Student: The target is an inositol-phosphate phosphatase from Pentapetalae, possibly a single domain of it: MHLFTGVHGKGAFLNGKPIKVSSQSELVKSLLATEVGTKRDKSTVDATTNRINSLLFKVRSLRMTGSCALNLCGIACGRIDLFYLTGYGGPWDVAGGAVIVKEARGIIYDPSGKDFDITSQRVAASNPLLKEAFVEVLQQSE

The starting binder is an antibody Fv: VH: EVKLLESGPGLVQPSQTLSLTCTVSGFSLTKYTISWVRQPPGKGLEWIAAIDPKGDKEYNSALKSRLSINRDTSKSQVFLKMNSLQTEDTAIYFCTRSKDNDGFQYWGPGTMVTVSS VL: DIQMTQSPPSLSASLGDKVTITCQASQDVFLFVAWYQQKPGKAPRQLIRYARLRSLGTPSRFSGSGSGRDFSFSISNVASEDIASYYCLQTDSLSTFGAGTKLEIK

The two are predicted to dock like this:
């Protein structure tokens, strides 16, 4: 059983054991997670695949689990280093995971580097060391 | 433009209560943590209190029994009170801000507080 | 509270030297260490955040490293304007400054 928990000021845990984000500092060694979603209009698919294509030249590898919540938990436990998603359904998709990432000493932000807006349908997560480089690559691939 | 400015009494007597105000501009107190840091003349820096975006408060454990931090977000002000002043509380008092454990990039100029009879 | 043991308390260097200052945390603070330069009569200036990242305007001769409990700050090619006191700060649980290091140029 995998139970991820996080409470403000109390830390993040996996089955009661403390967890933290990775200390990875290099994009080229980083494991990236993202999702493709369920929307299949041409513009959404083109944007998603173009972004994935660009990122494959910049990171070590890519992971997909099909769940925004699982990817945020993967950030929080250091299993993956980078996560981004555009087009999630609403705040319910990210709210719990965002708390867990923050309590695991990670950061949540907009792919542009601006403050995270839970209503924007845009999210990125990583440790603090990777943010600037990740945002630069994400903005170049838009 | 991010600015922080401390104000306080300058000279106070032992056993009195210190009241300091940090007035901020260029950002919202609901998005950043404000900390108070002091420095006795010729000595190092000492963090003493903080109030976070949600209004949760933290205190240096050695000073906690004498400290109270509060804020008024509508006036962009953070207040520090320190009871039972002693001469070793003589210091420059700074306010500073942080977010996401990034440390203290923006500082006020500090205000000197002298505790003397 | 977390203690930050900073050493050395003072340093004397020649121009062009590389100097290193260390801080050891009493418990794991992850990457939440910053480094400050302070000149007399001035507020501290942040040089390094998250243990390793230069803050805006920090010259490249300043660097930081470490994670967990052991942290280092280095100045390569020391210049006369580097005469100052230097402090580490942990921000993981409450905040704690190291005792400081005074750098002088001989």
């Amino acid at each position: 059983m995998h139970l991820f928990t996080g409470v403000h000021g109390k830390g993040a845990f996996l089955n009661g054991k403390p967890i933290k984000v990775s200390s990875q500092s290099e994009l080229v060694k980083s494991l990236l997670a993202t999702e493709v979603g369920t929307k299949r209009d041409k513009s959404t698919v083109d944007a998603t695949t173009n972004r994935i294509n660009s990122l494959l030249f910049k990171v070590r590898s890519l992971r997909m689990t099909g769940s925004c919540a699982l990817n945020l938990c993967g950030i929080a436990c250091g299993r993956i280093d980078l996560f981004y998603l555009t087009g999630y359904g609403g705040p319910w998709d990210v709210a719990g995971g965002a708390v867990i990432v923050k309590e695991a000493r990670g950061i949540i932000y907009d792919p542009s580097g601006k403050d995270f807006d839970i209503t924007s349908q845009r999210v990125a997560a990583s440790n603090p060391l990777l943010k600037e480089a990740f945002v630069e690559v994400l903005q170049q691939s838009e | 433009e991010v600015k922080l400015l401390e104000s306080g009494p300058g000279l106070v007597q032992p056993s009195q209560t210190l009241s300091l105000t940090c007035t901020v501009s260029g950002f919202s107190l609901t998005k950043y943590t404000i900390s108070w840091v002091r420095q006795p003349p010729g000595k190092g820096l000492e963090w003493i209190a903080a109030i976070d975006p949600k209004g949760d408060k933290e205190y240096n454990s050695a000073l906690k029994s004498r400290l109270s931090i509060n804020r008024d977000t509508s006036k962009s002000q953070v207040f520090l009170k320190m009871n039972s002043l002693q001469t070793e509380d003589t210091a420059i008092y700074f306010c500073t801000r942080s977010k996401d454990n990034d440390g203290f990039q923006y500082w006020g100029p500090g205000t000197m507080v002298t505790v003397s009879s | 509270d977390i203690q930050m043991t900073q050493s050395p308390p003072s340093l004397s260097a020649s121009l062009g030297d590389k100097v290193t200052i260390t801080c050891q945390a009493s418990q794991d603070v992850f990457l939440f260490v910053a480094w400050y330069q302070q000149k007399p009569g001035k507020a501290p200036r942040q040089l390094i955040r998250y243990a390793r990242l230069r803050s805006l305007g920090t010259p490249s001769r300043f660097s930081g490293s470490g994670s967990g409990r052991d942290f280092s700050f280095s100045i390569s090619n020391v210049a006369s304007e580097d005469i100052a006191s230097y402090y580490c700060l942990q921000t993981d649980s409450l905040s704690t400054f190291g005792a400081g290091t005074k750098l002088e140029i001989k």

How does it sit on the target?

Tutor: The structures and all effects on binding are a prediction model's plausible guesses, not measurements. Numbering runs sequentially along each chain.

VL Phe30 lies against target Lys20, Val21, Ser22 and Arg105. That arginine also meets VL Phe32 and forms a salt bridge with VL Asp92, while VL Asp28 pairs with target Lys20. VL Tyr50 rests on target Pro128, and VL Leu31, Arg52 and Leu53 surround its helical neighbour Leu129. VH Lys99 pairs with target Asp115, and VH Asp100 sits against target Ile107.

Student: What happens with VH lysine 54 to valine, VH aspartate 56 to threonine and VL arginine 52 to serine?

Tutor: Together they are predicted to stabilize the complex, so this design becomes the reference, the best so far and the base for further mutations. VH Thr56 hydrogen-bonds to target His8, which the aspartate only grazes. VH 54 stays marginal to that histidine, and VL Ser52 gives up most of the contact with target Leu129. The hydrogen bond may explain the gain, but no mutation is isolated.

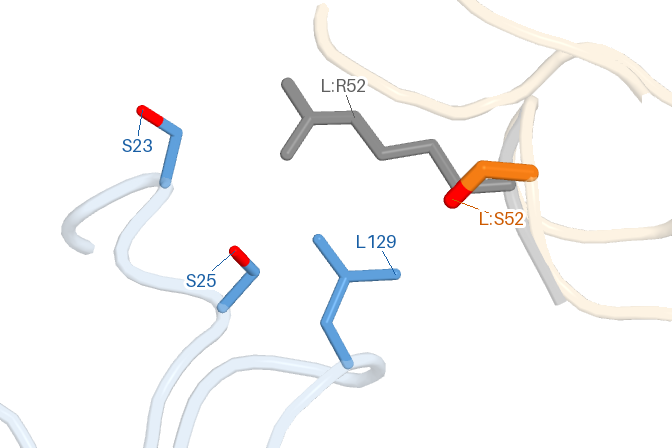
VL arginine 52 to serine, with the old side chain gray, the new one orange, and target Ser23, Ser25 and Leu129 blue. Dashes in these pictures mark polar contacts in a single prediction; a bond that most other predictions lack is treated as absent in the text.

Student: And VL phenylalanine 32 to proline?

Tutor: That is predicted to destabilize the complex. Proline loses the ring's contact with target Arg105, and VL Asp28 loses its salt bridge to target Lys20. A new backbone hydrogen bond from VL Asp92 to the arginine apparently cannot compensate.

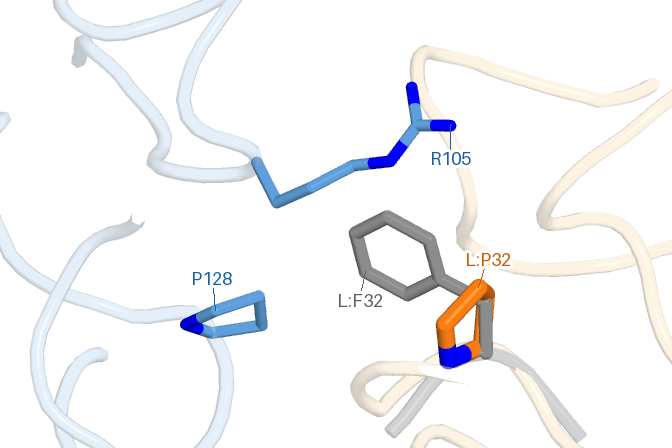
VL phenylalanine 32 to proline, with target Arg105 and Pro128.

Student: What about VL serine 52 to valine?

Tutor: Predicted stability is about unchanged, so serine stays. Valine restores packing against target Leu129, which suggests that touching it from this CDR-L2 position adds little.

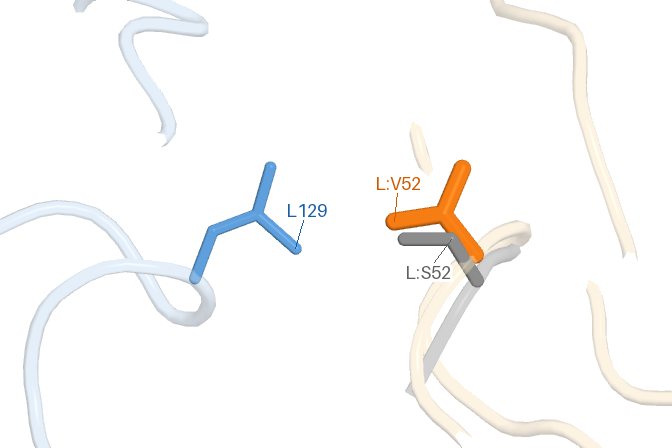
VL serine 52 to valine, beside target Leu129.

Student: And VL leucine 31 to isoleucine?

Tutor: This is predicted to be roughly neutral, and the reference keeps leucine. Isoleucine still meets target Leu129 and also reaches Pro128, but either hydrophobic shape seems to serve.

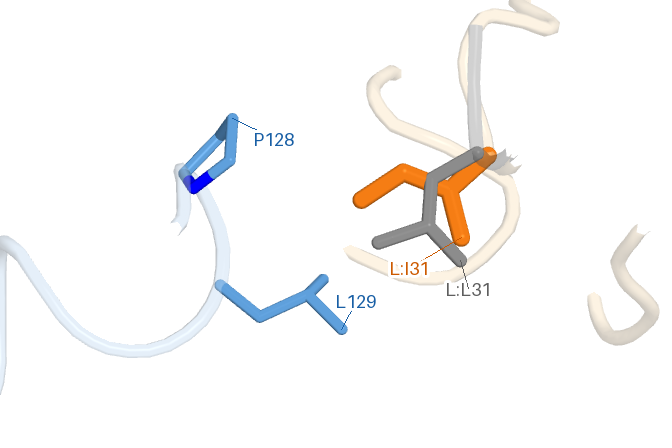
VL leucine 31 to isoleucine, with target Pro128 and Leu129.

Student: What does VH tyrosine 32 to arginine do?

Tutor: It is predicted to stabilize the complex and joins the reference. The CDR-H1 tyrosine has no persistent target contact, whereas the long, positive arginine forms a salt bridge with target Asp115. VH Lys99 loses its own bridge there, so arginine may simply be the better-placed partner.

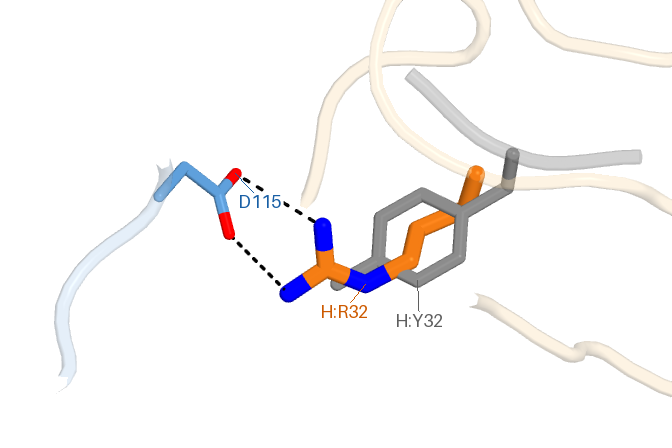
VH tyrosine 32 to arginine, with target Asp115.

Student: Suppose we combine VH arginine 32 to asparagine, VL arginine 49 to phenylalanine and VL tyrosine 50 to phenylalanine.

Tutor: That design is predicted to destabilize the complex greatly. In the reference, VH Arg32 pairs with target Asp115, VL Arg49 pairs with target Glu132, and VL Tyr50 rests on target Pro128. The mutant cannot be placed reliably, so its contacts are unknown. Losing both positive charges is a plausible cause, though the blame cannot be divided.

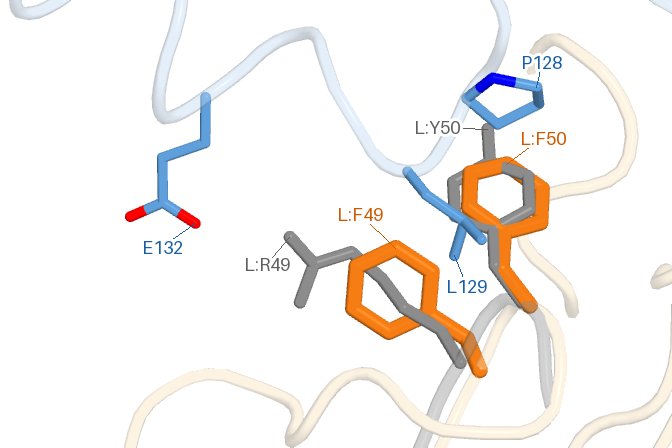
VL arginine 49 and tyrosine 50, each to phenylalanine, with target Pro128, Leu129 and Glu132.

Student: How about VH lysine 99 to asparagine?

Tutor: The prediction is a large destabilization. This CDR-H3 lysine only brushes target Asp115 in the reference, and asparagine makes no lasting contact, a difference that hardly explains so much. However, neighbouring VH Asp100 comes off target Ile107, so the lysine may help position the loop.

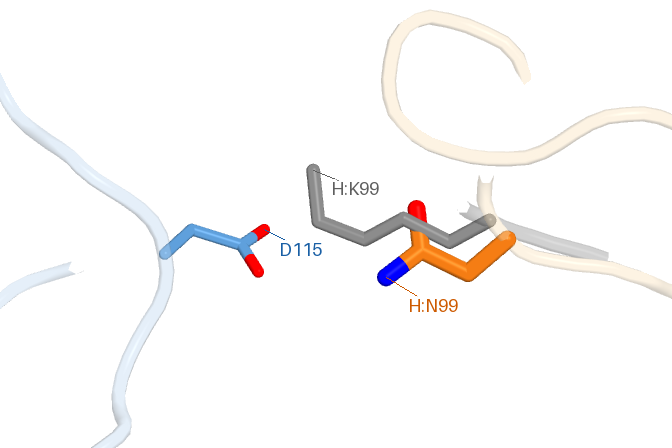
VH lysine 99 to asparagine, with target Asp115.

Student: And VL leucine 53 to tyrosine?

Tutor: Tyrosine is predicted to destabilize the complex. It leaves target Leu129 to lie against Glu132 and hydrogen-bond with it. A polar contact that competes with water is probably a poor trade for packing between leucines.

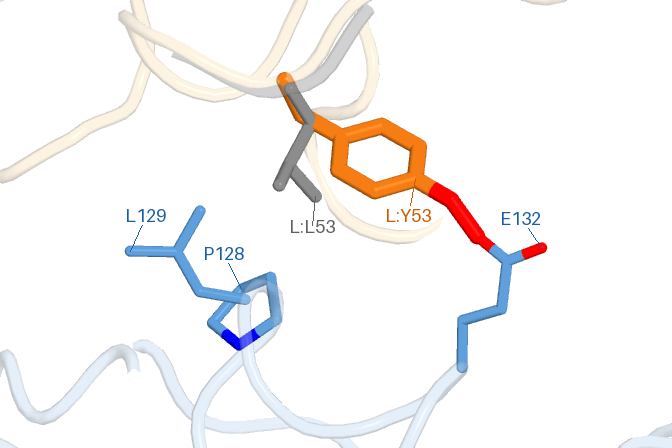
VL leucine 53 to tyrosine, with target Pro128, Leu129 and Glu132.

Student: What about VL arginine 49 to threonine?

Tutor: This framework mutation is predicted to destabilize the complex. Short, neutral threonine loses the salt bridge to target Glu132 and finds no replacement. VH Asp100 also loses target Ile107, so the cost may be partly indirect.

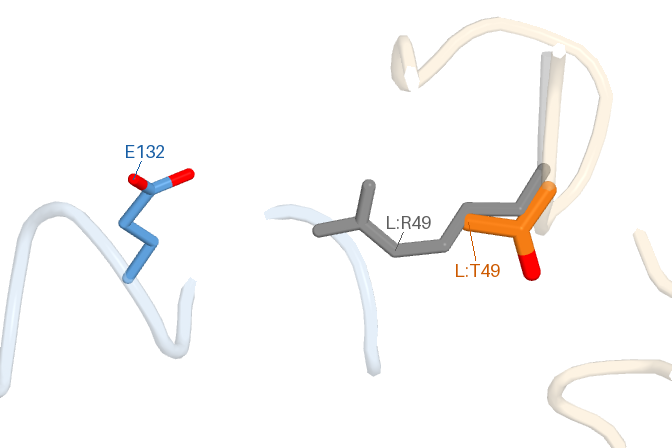
VL arginine 49 to threonine, with target Glu132.

Student: How does VL phenylalanine 30 to leucine fare?

Tutor: It is predicted to destabilize the complex severely. The reference's ring spans target Lys20, Val21 and Arg105, while leucine keeps only Lys20. VL Asp92 gains its backbone hydrogen bond to the arginine, but bridging these target loops seems to need a broad, flat side chain.

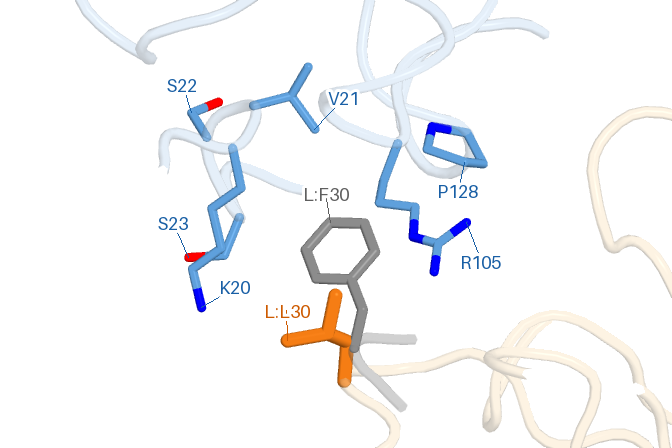
VL phenylalanine 30 to leucine, with target Lys20, Val21, Ser22, Ser23, Arg105 and Pro128.

Student: And VH arginine 32 to histidine with VL phenylalanine 30 to tyrosine and VL phenylalanine 32 to asparagine?

Tutor: The combination is predicted to destabilize the complex. VH His32 scarcely reaches target Asp115, losing the salt bridge, and VL Asn32 only skims target Arg105. VL Tyr30 keeps target Val21 and Arg105, exchanges Lys20 for Pro128, and hydrogen-bonds to the Ser22 backbone. The weakened contacts may outweigh the new ones, but tyrosine's own effect is unknown.

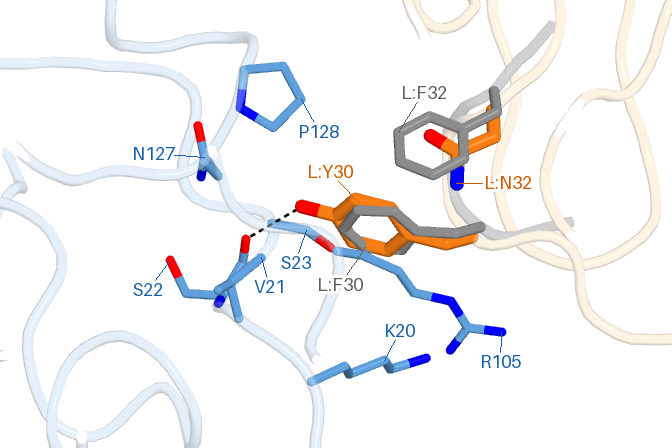
VL phenylalanine 30 to tyrosine and phenylalanine 32 to asparagine, with target residues including Lys20, Val21, Ser22, Arg105 and Pro128.

Student: What of VH aspartate 100 to serine, VL phenylalanine 32 to leucine and VL serine 52 to asparagine?

Tutor: A large destabilization is predicted. VH Ser100 retains little of the contact with target Ile107. VL Leu32 still lies against target Arg105, and VL 52 remains marginal to target Leu129. Elsewhere, VH Lys99 regains its bridge to target Asp115, VL Leu31 reaches target Ser23, and the VL Asp92 backbone bonds to target Arg105. The loss at VH 100 is a suspect, but this design alone cannot establish that.

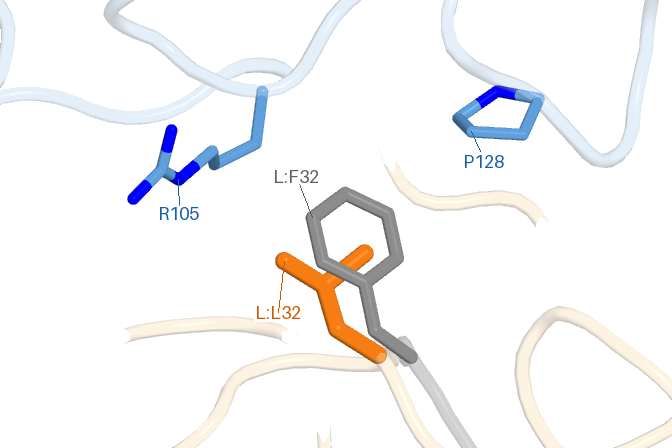
VL phenylalanine 32 to leucine, with target Arg105 and Pro128.

Student: And VH aspartate 100 to phenylalanine?

Tutor: That is predicted to destabilize the complex strongly. The ring still contacts target Ile107, and VH Lys99 regains its bridge to target Asp115, so the contacts do not explain it. Aspartate's charge or compact shape may matter.

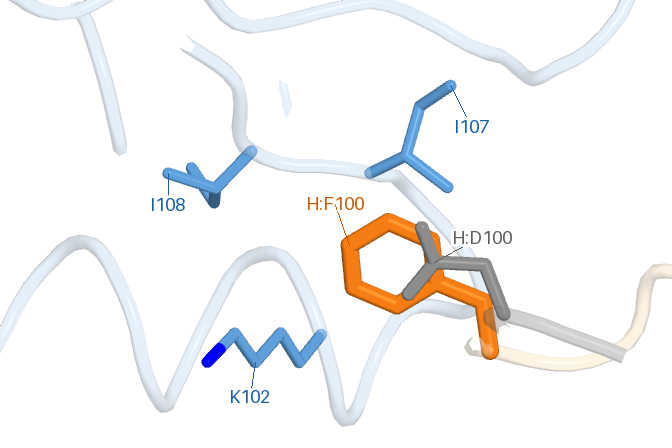
VH aspartate 100 to phenylalanine, with target Lys102, Ile107 and Ile108.

Student: What does VL phenylalanine 32 to leucine do alone?

Tutor: It is predicted to stabilize the complex and is carried forward. Leucine keeps the packing against target Arg105, VL Leu31 gains target Ser23, and VL Asp92 adds its backbone hydrogen bond to the arginine. That bond also appears with proline here, so the advantage may lie in a smaller side chain that lets the loops settle while still covering the arginine. This also suggests that the earlier design containing this leucine suffers from its other mutations.

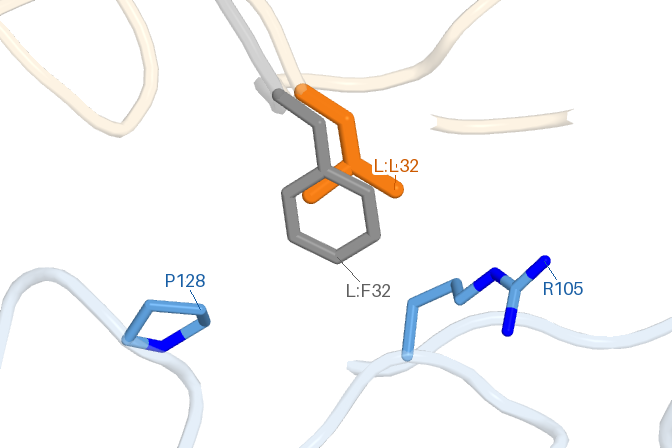
VL phenylalanine 32 to leucine, beside target Arg105 and Pro128.

Student: Which design is best overall?

Tutor: This latest reference, which is predicted to stabilize the complex greatly relative to the start, with a confidently modelled interface. It carries VH Arg32, Val54 and Thr56, and VL Leu32 and Ser52.

Its sequence is: VH: EVKLLESGPGLVQPSQTLSLTCTVSGFSLTKRTISWVRQPPGKGLEWIAAIDPVGTKEYNSALKSRLSINRDTSKSQVFLKMNSLQTEDTAIYFCTRSKDNDGFQYWGPGTMVTVSS VL: DIQMTQSPPSLSASLGDKVTITCQASQDVFLLVAWYQQKPGKAPRQLIRYASLRSLGTPSRFSGSGSGRDFSFSISNVASEDIASYYCLQTDSLSTFGAGTKLEIK

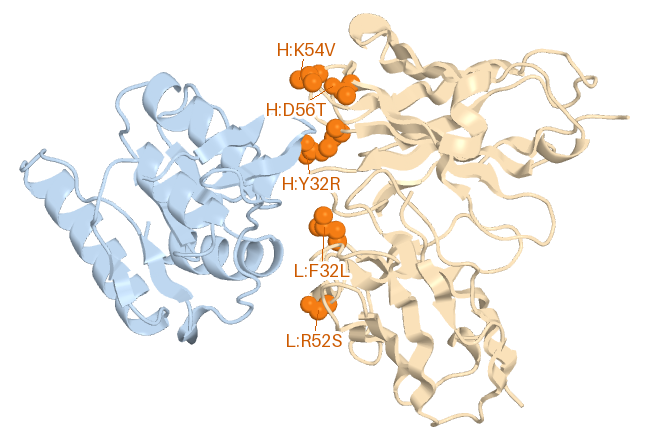
The whole final complex, with the target pale blue, the binder pale orange, and side chains that differ from the start as orange spheres.

Student: So what does this target want from a binder?

Tutor: The predictions favor enclosing target Arg105 with an aromatic ring at VL 30, leucine at VL 32 and aspartate at VL 92. Around target Pro128 and Leu129, they favor aliphatic side chains at VL 31 and 53 alongside VL Tyr50, while VL 52 accepts serine or valine. Target His8 takes hydrogen bonds from VH Asp52 and Thr56, although their separate value is untested.

They also favor arginine at VH 32, facing target Asp115, and aspartate at VH 100, against target Ile107. VH Lys99 and VL Arg49 appear worth keeping even though neither is among the final design's main contacts. The predictions argue against neutralizing those two, shrinking VL 30 to leucine, placing proline at VL 32, or putting bulky rings at VL 53 or VH 100.